Designing a minibinder against diaminopimelate epimerase

The surface covered by the binder lay on diaminopimelate epimerase from Cyanophyceae. It comprised a strand near the start of the target chain, neighboring loops and parts of nearby helices, with hydrophobic side chains among charged and polar ones.

Target sequence, possibly a single domain: MSARLTPRLSFHKYQGLGNDFILVDNRWQSQPCLSPEEAVALCDRRFGVGADGVIFLLPGQEGADFSMRLFNSDGSEAEMCGNGIRCLARFLQDLGIPGRDGAYQIHTLAGRIVPQ

Starting binder, 67 residues: QLSEAEIRAIIRRRMNSNIPFVPAKPDEPPLEPKPGYRLVDRAQVGRYHLAAFVSKRGIISWDAERI

In silico complex, binder last:
């Protein structure tokens, strides 16, 4: 399904308590920039970059500062993942984005989360 | 301060890939600049051409293109 040979994908790689994730700054649009099939290919440890999933940093919604979507390496979508949300918070720090009152309010499919 | 070779070693370990890096060929096309970063490594990993960049703060970013 995903036949995009180029465009170039920019990403960071993080781990949390035994999982590793590909982090994508996707703040210019509200939809993940990869399909689940593209995420599976990217996560493949033999033929791709290798990861347990891809996390997209998206524009905020419903009053949150940002949104998160996560495609697991098998192509399913997680509603929330504690390790993933911690990696997203670290990603935001590395991008130089200060928290509002020292925290980030993140919209997820499981609701609003404030990572530590 | 870490050398370029030490930075590249750290970057490659962080990929956590089961497939060994294959060095990029010398005549591959130049990559576009990434503002705020400098290019420190290029490699082919699986079916992707990767470029690794480091910011002045030591933050690592990768660009990937599917081969």
């Amino acid at each position: 399904m995903s036949a995009r040979l180029t465009p170039r994908l920019s990403f960071h790689k993080y781990q949390g308590l035994g999982n590793d994730f590909i982090l994508v700054d996707n703040r210019w649009q509200s939809q993940p920039c990869l399909s689940p099939e593209e995420a599976v290919a990217l996560c493949d440890r033999r033929f791709g970059v290798g990861a347990d999933g891809v996390i997209f940093l998206l524009p905020g919604q419903e009053g949150a500062d940002f949104s998160m979507r996560l495609f697991n390496s098998d192509g399913s979508e997680a509603e929330m993942c504690g390790n993933g949300i911690r990696c997203l918070a670290r990603f935001l720090q590395d991008l130089g984005i200060p928290g509002r009152d020292g925290a980030y309010q993140i919209h997820t499919l499981a609701g609003r989360i404030v990572p530590q | 301060q870490l050398s370029e070779a030490e930075i590249r070693a750290i970057i490659r370990r962080r990929m956590n890939s089961n497939i060994p890096f294959v060095p990029a060929k010398p005549d591959e096309p130049p990559l576009e600049p990434k503002p705020g970063y400098r290019l420190v490594d290029r490699a082919q990993v699986g079916r992707y051409h990767l470029a690794a960049f480091v910011s002045k703060r030591g933050i690592i970013s990768w660009d990937a293109e599917r081969i």

All structures were models, and every statement about binding is a prediction drawn from them rather than a measurement. Each variant carried two replacements in the binder and was compared with the baseline, the best design so far. The starting binder was the first baseline.

The combination of p.Leu50Thr and p.Asp63Asn was likely very detrimental to binding. The binder's Leu50 had rested against the target's Phe11 and Val49, while its Asp63 made a salt bridge with target Arg8 and a hydrogen bond with target Ser10. Threonine offers less hydrophobic surface and asparagine has no charge, so either could have been responsible. The variant had no reliable placement on the target, leaving its new contacts unknown.

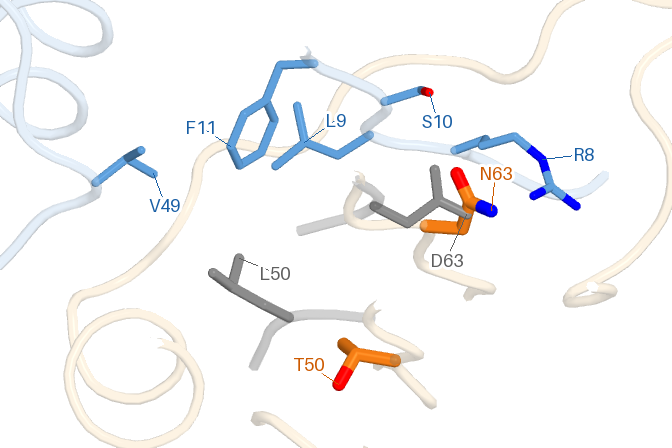
Binder replacements p.Leu50Thr and p.Asp63Asn, with old side chains in gray, new ones in orange, and target residues including Arg8, Ser10, Phe11 and Val49 in blue. In every panel, a dashed line is a polar contact in that particular model; the text follows the consensus of the predictions, so the two can differ.

According to the structural model, p.Tyr48Glu with p.Asp63Glu greatly decreased binding. The ring of binder Tyr48 had lain against target Leu42 and Gly48, a nonpolar setting that would probably suit a carboxylate poorly. Glutamate at binder position 63 preserved the charge but lengthened the side chain. No dependable complex emerged to show which mattered.

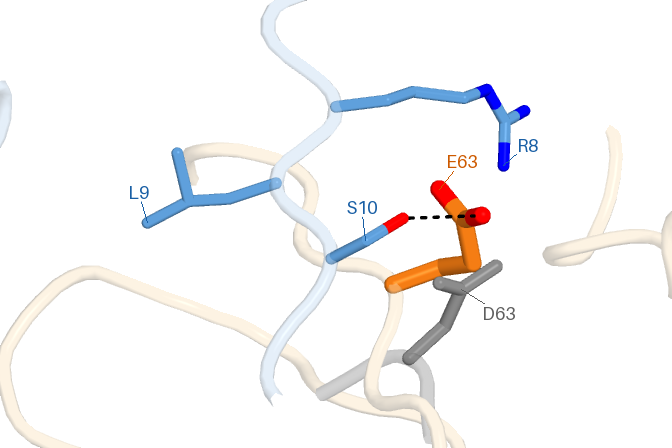
Binder p.Asp63Glu with target Arg8, Leu9 and Ser10.

What p.Gly46Glu and p.Leu50Ile did to predicted binding was reduce it sharply. Binder Gly46 had only grazed target Arg46 and Phe47, but glycine permits loop conformations that other residues resist. Isoleucine kept binder position 50 hydrophobic while branching closer to the backbone, perhaps spoiling the fit against target Phe11 and Val49. The binding mode was uncertain, so both explanations remained conjectures.

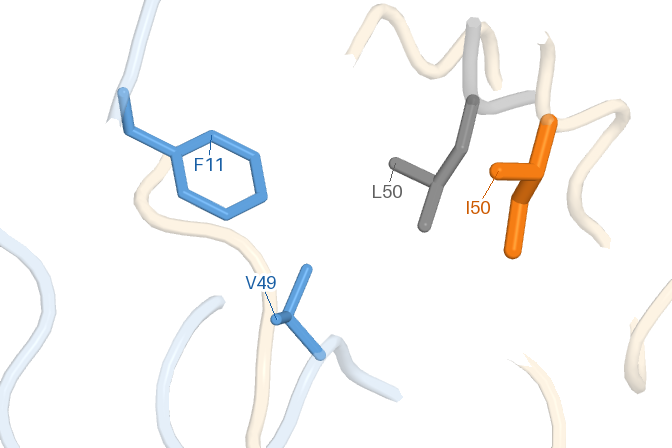
Binder p.Leu50Ile, laid onto the baseline's pose, with target Phe11 and Val49.

With p.Asp41Glu and p.Asp63Glu, engagement with the target likely faded, plainly though less steeply than in the preceding variants. Binder Asp41 had made no lasting target contact, which cast suspicion on position 63, where extra length might have misaligned the carboxylate with target Arg8 and Ser10. The variant could not be placed with confidence, however, and an effect on the binder's own fold was also possible.

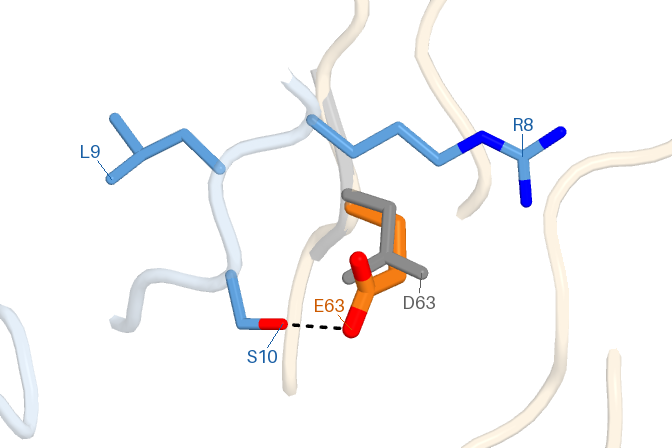
Binder p.Asp63Glu beside target Arg8, Leu9 and Ser10.

Grafting p.Asn16Asp and p.Trp62Ser onto the baseline greatly loosened its predicted grip. Binder Asn16 had formed a hydrogen bond with target Asp20, so aspartate would bring like charges together. Binder Trp62 had paired its backbone with target Phe11 and leaned on that residue, and serine could supply little of that surface. The model settled on no convincing arrangement.

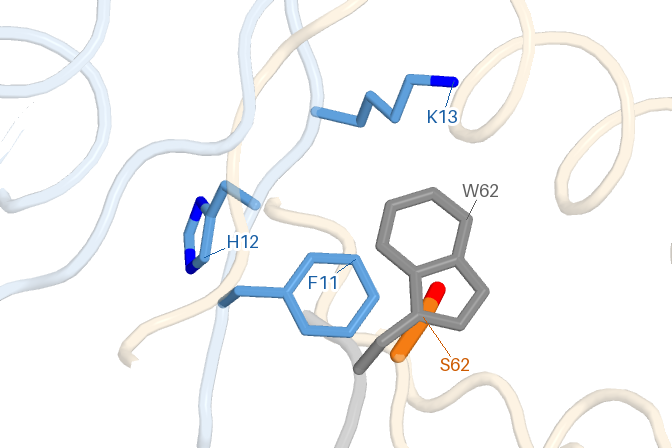
Binder p.Trp62Ser, laid onto the baseline's pose, with target Phe11, His12 and Lys13.

Together, p.Met15Ser and p.Tyr37Gln were likely to be highly unfavorable for binding. From the binder's first helix, Met15 had reached target Phe11 and Val49, whereas binder Tyr37 only brushed target His12. A short, polar serine would plausibly leave that hydrophobic patch uncovered, though the lost tyrosine ring might also have mattered. The new contacts could not be established.

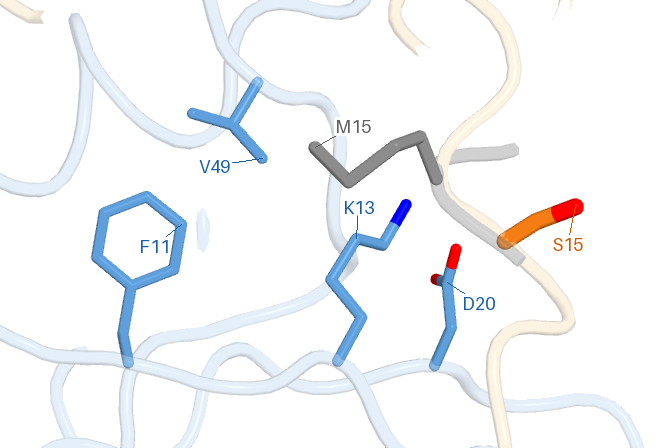
Binder p.Met15Ser with target Phe11, Lys13, Asp20 and Val49.

The model indicated that p.Met15Phe with p.Asp63Glu decreased binding severely, and it gave no trustworthy pose. Phenylalanine is hydrophobic, but its rigid ring may not fit where the binder's flexible Met15 had met target Phe11 and Val49. The decline exceeded that seen when p.Asp63Glu accompanied p.Asp41Glu, hinting that the ring carried a cost of its own.

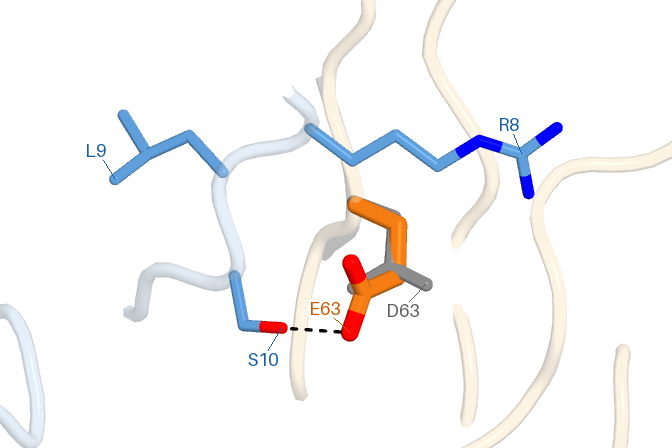
Binder p.Asp63Glu near target Arg8, Leu9 and Ser10.

The predicted effect of p.Arg47Asn and p.Leu50Phe was a large reduction in binding. Binder Arg47 had held target Phe47 through a hydrogen bond between backbones, which asparagine could in principle retain. Phenylalanine at binder position 50 may have crowded target Phe11 and Val49, although the orientation was too uncertain to tell. A smaller residue, an isomer and a larger residue had now all accompanied declines there.

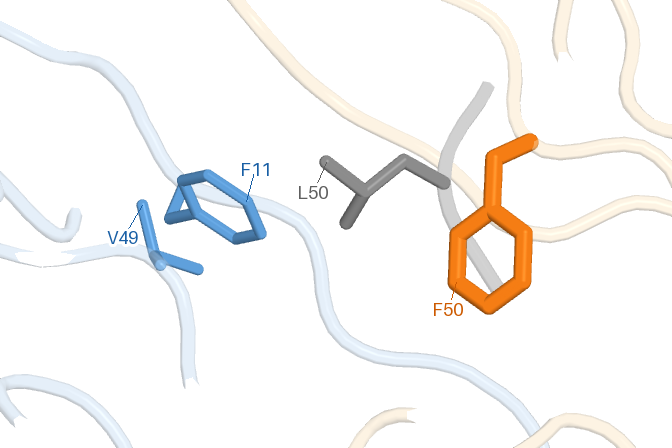
Binder p.Leu50Phe with target Phe11 and Val49.

In the variant bearing p.Arg47Asn and p.Ser61Ala, engagement likely weakened greatly. Binder Ser61 had touched target His12 and formed a hydrogen bond with it, and alanine lacks the hydroxyl for such a bond. Because the accompanying replacement had already appeared in a poorer variant, and no credible complex formed, the hydroxyl could not be singled out.

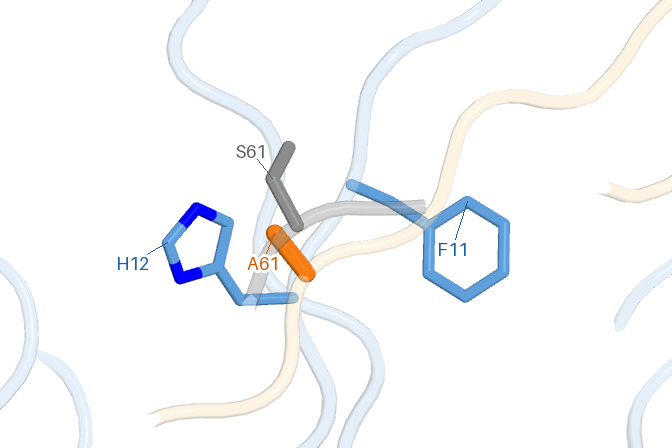
Binder p.Ser61Ala with target Phe11 and His12.

Adding p.Asn16Glu and p.Ile60Lys to the baseline loosened its modeled hold considerably, leaving its position on the target unresolved. Glutamate, like aspartate, would put a negative charge at binder position 16 near target Asp20. Binder Ile60 had a backbone hydrogen bond with target His12, and lysine might have unsettled that strand or repelled the nearby target Lys13.

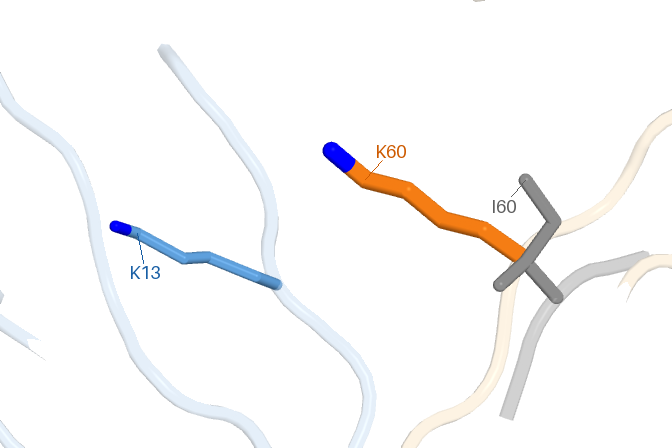
Binder p.Ile60Lys with target Lys13.

The pair p.Arg57Leu and p.Glu65Arg was expected to be strongly detrimental to binding. Binder Arg57 had donated a hydrogen bond to the backbone of target Asp94, which a leucine side chain cannot do. Binder Glu65 had lain against target Arg8, where another arginine would probably be repelled. Neither idea could be checked, since the variant lacked a well-defined pose.

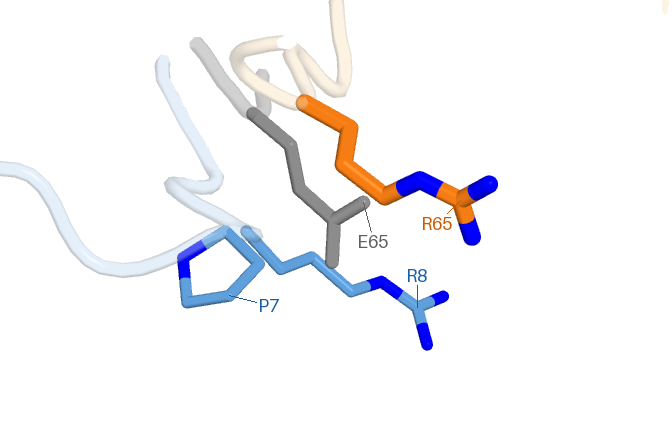
Binder p.Glu65Arg with target Pro7 and Arg8.

In the structural model, p.Arg47Lys with p.Ile60Phe lowered binding substantially and yielded no secure placement. Both binder positions had bonded to the target through the backbone, with its Phe47 and His12 respectively. Lysine retained the charge and phenylalanine the hydrophobicity, so the contacts did not explain the result.

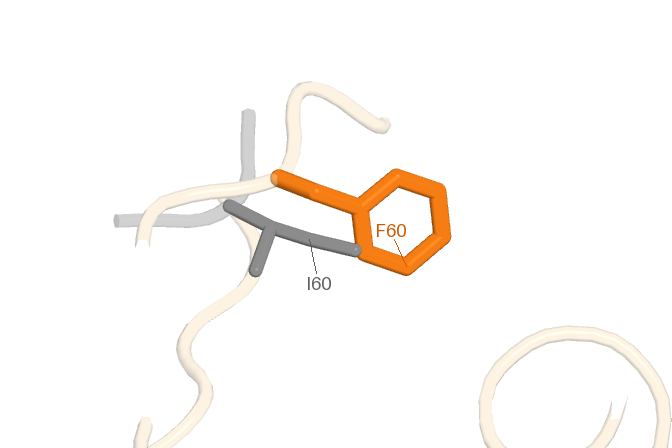
Binder p.Ile60Phe, with no target residue close enough to be drawn.

What p.Leu50Glu and p.Asp63Gln did to computed binding was cut it deeply. One put a charge where the binder had met target Phe11 and Val49, and the other removed the charge that had paired with target Arg8. Each was a plausible mismatch, though the model offered no firm arrangement in which to examine them.

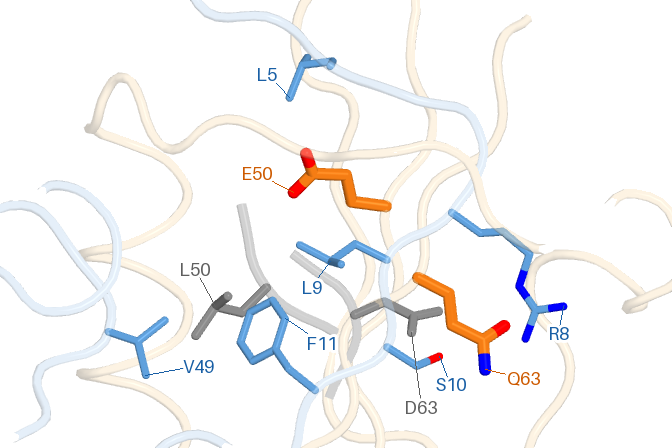
Binder p.Leu50Glu and p.Asp63Gln with target residues including Arg8, Ser10, Phe11 and Val49.

Engagement likely fell away markedly with p.Arg47Gln and p.Ala64Gly, and the binding mode became doubtful. Binder Ala64 had paired its backbone with target Leu9 and set its methyl group against target Phe11. Glycine removes that group and favors strands poorly, which may have weakened the pairing. Any contribution from glutamine in the binder's loop could not be separated.

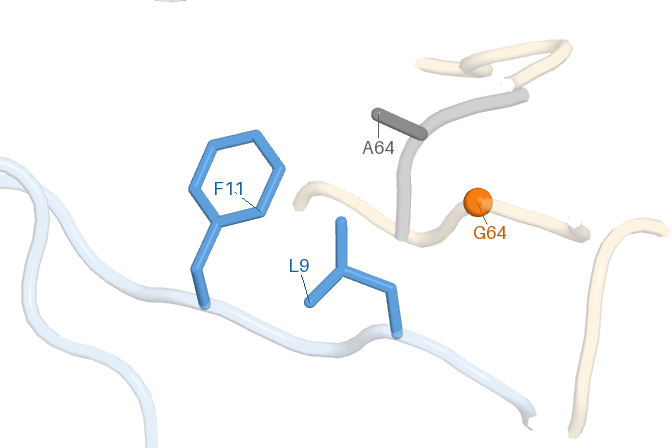
Binder p.Ala64Gly with target Leu9 and Phe11.

Introducing p.Met15Arg and p.Ile59Trp greatly slackened the baseline's predicted grip. Arginine at binder position 15 would bring a charge to target Phe11 and Val49. Binder Ile59 had nestled against target Asp94, where tryptophan may have been too bulky. No reliable pose was available to distinguish these possibilities.

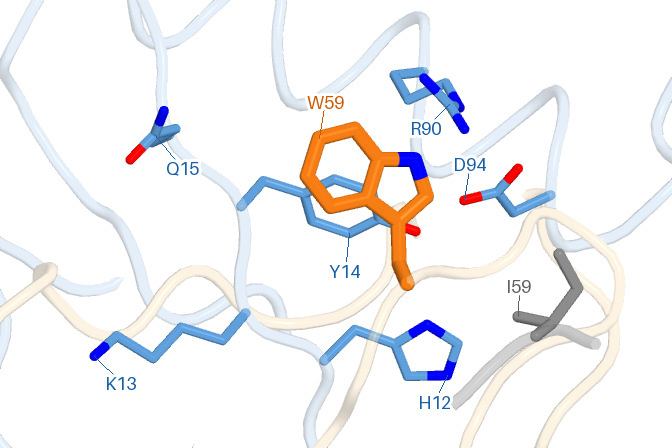
Binder p.Ile59Trp, laid onto the baseline's pose, with target residues including His12, Tyr14, Arg90 and Asp94.

Combining p.Arg14Glu with p.Trp62Val was likely very harmful to binding, and the resulting complex was poorly defined. Binder Arg14 had made only glancing contact with target Lys13. Valine suits a strand but, like serine, is much smaller than the binder's Trp62, so lost cover over target Phe11 was a reasonable suspect. The charge reversal might also have disturbed the binder's helix.

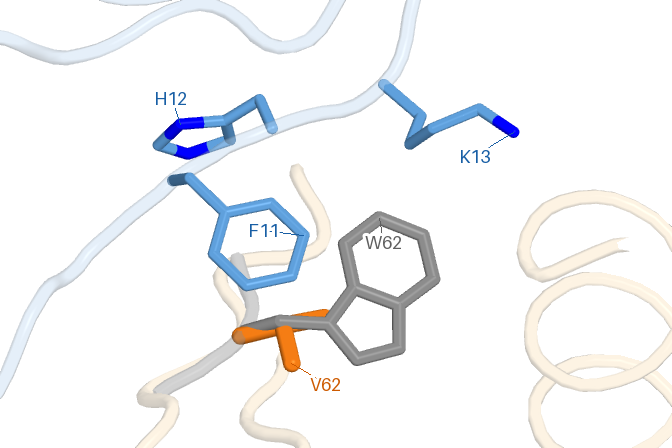
Binder p.Trp62Val with target Phe11, His12 and Lys13.

According to the model, p.Val45Arg with p.Ala64Val greatly increased binding. Binder Val45 had scarcely reached target Gly48, but the longer arginine formed hydrogen bonds with the backbone of target Arg45 and Gly48 and lay against target Phe47. Binder Val64 kept the backbone pairing with target Leu9 and extended the side-chain contact from Phe11 to the target's Leu9 and Leu42, apparently filling hydrophobic space that alanine had left open. Neither replacement could take sole credit.

The interface also shifted elsewhere. Binder Arg13 and Asn16 gained contacts with target Gln15, and binder Met15 with target Lys13. Binder Asn16, Ile19 and Arg47 lost their links to target Arg45, Arg46 and Phe47, respectively. This variant became the baseline, and both replacements were carried forward.

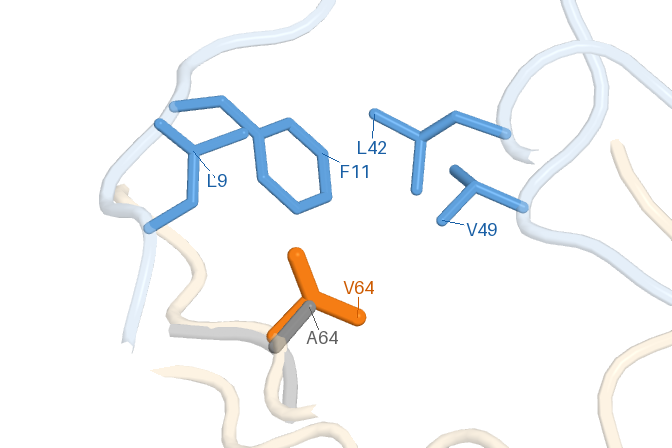
Binder p.Ala64Val with target Leu9, Phe11, Leu42 and Val49.

What p.Ala51Glu and p.Glu65Ile did to predicted binding was plainly improve it. Binder position 51 had no persistent target contact before or after. Binder Glu65 had lain against target Thr6 in this baseline, whereas isoleucine rested on target Arg8. Isoleucine favors strands and can pack along an arginine without repelling it, which may have helped, although its effect was not isolated.

Binder Leu50 regained contact with target Phe11, and binder Ser61 formed a hydrogen bond with that residue's backbone. The recently gained contacts with target Gln15 and Lys13 disappeared. Both replacements were retained in the new baseline.

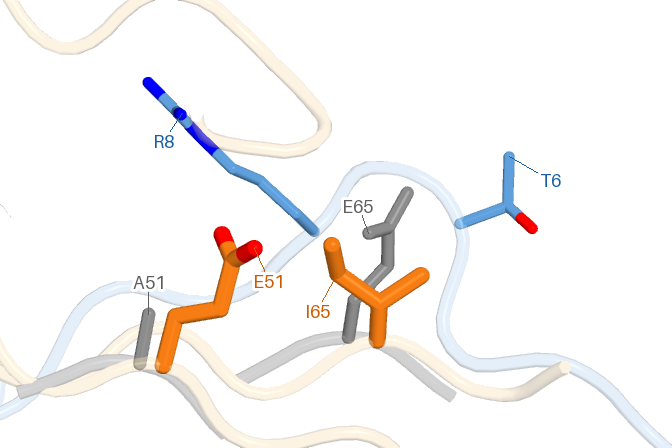
Binder p.Ala51Glu and p.Glu65Ile with target Thr6 and Arg8.

With p.Lys34Ile and p.Ile60Ser, engagement likely faded sharply. Binder Lys34 had formed a hydrogen bond with target Ser10, but isoleucine only skimmed Ser10 and Arg8. The neighboring binder Glu32 and Pro33 lost their backbone hydrogen bonds to target Arg8, suggesting that the loop had lost an anchor, and binder Leu50 left target Phe11. Binder Ser60 kept the backbone bond to target His12, though it might still have destabilized its strand. The baseline stood.

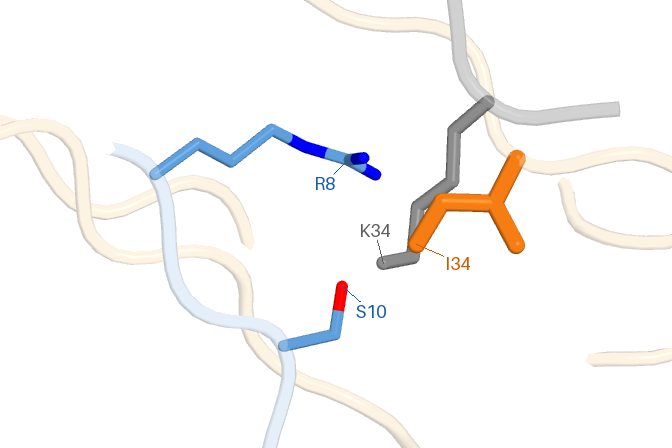
Binder p.Lys34Ile with target Arg8 and Ser10.

The best design overall carried p.Val45Arg, p.Ala51Glu, p.Ala64Val and p.Glu65Ile. It was predicted to bind far better than the starting binder, with a confidently modeled interface.

Final sequence: QLSEAEIRAIIRRRMNSNIPFVPAKPDEPPLEPKPGYRLVDRAQRGRYHLEAFVSKRGIISWDVIRI

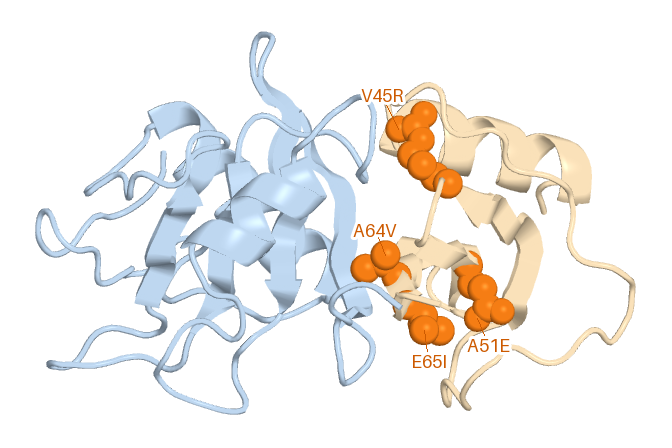
The whole final complex, with the target in pale blue, the binder in pale orange and side chains differing from the start as orange spheres.

Taken together, the predictions favored a binder strand running alongside the target's, with the backbone at binder positions 60, 62 and 64 bonded to target His12, Phe11 and Leu9. Around target Phe11, they favored closely fitted hydrophobic side chains at binder Met15, Leu50, Trp62 and Val64, with binder Tyr48 covering target Leu42 and the adjacent loop. That loop's backbone suited a long hydrogen-bond donor, the binder's Arg45.

Near target Arg8 and Ser10, the preferred binder residues were a short, acidic Asp63, a hydrogen-bonding Lys34 and a nonpolar Ile65. Elsewhere the predictions favored a neutral binder Asn16 facing target Asp20, and binder Arg57 and Ile59 beside target Asp94.

They disfavored charges in the hydrophobic patch, like charges opposite target Asp20 or Arg8, and smaller residues at binder positions 62 and 64. Even conservative replacements at binder positions 47, 50 and 63 accompanied weaker predicted binding. Since every replacement came with a partner, these preferences rested more firmly on the combinations than on any single residue.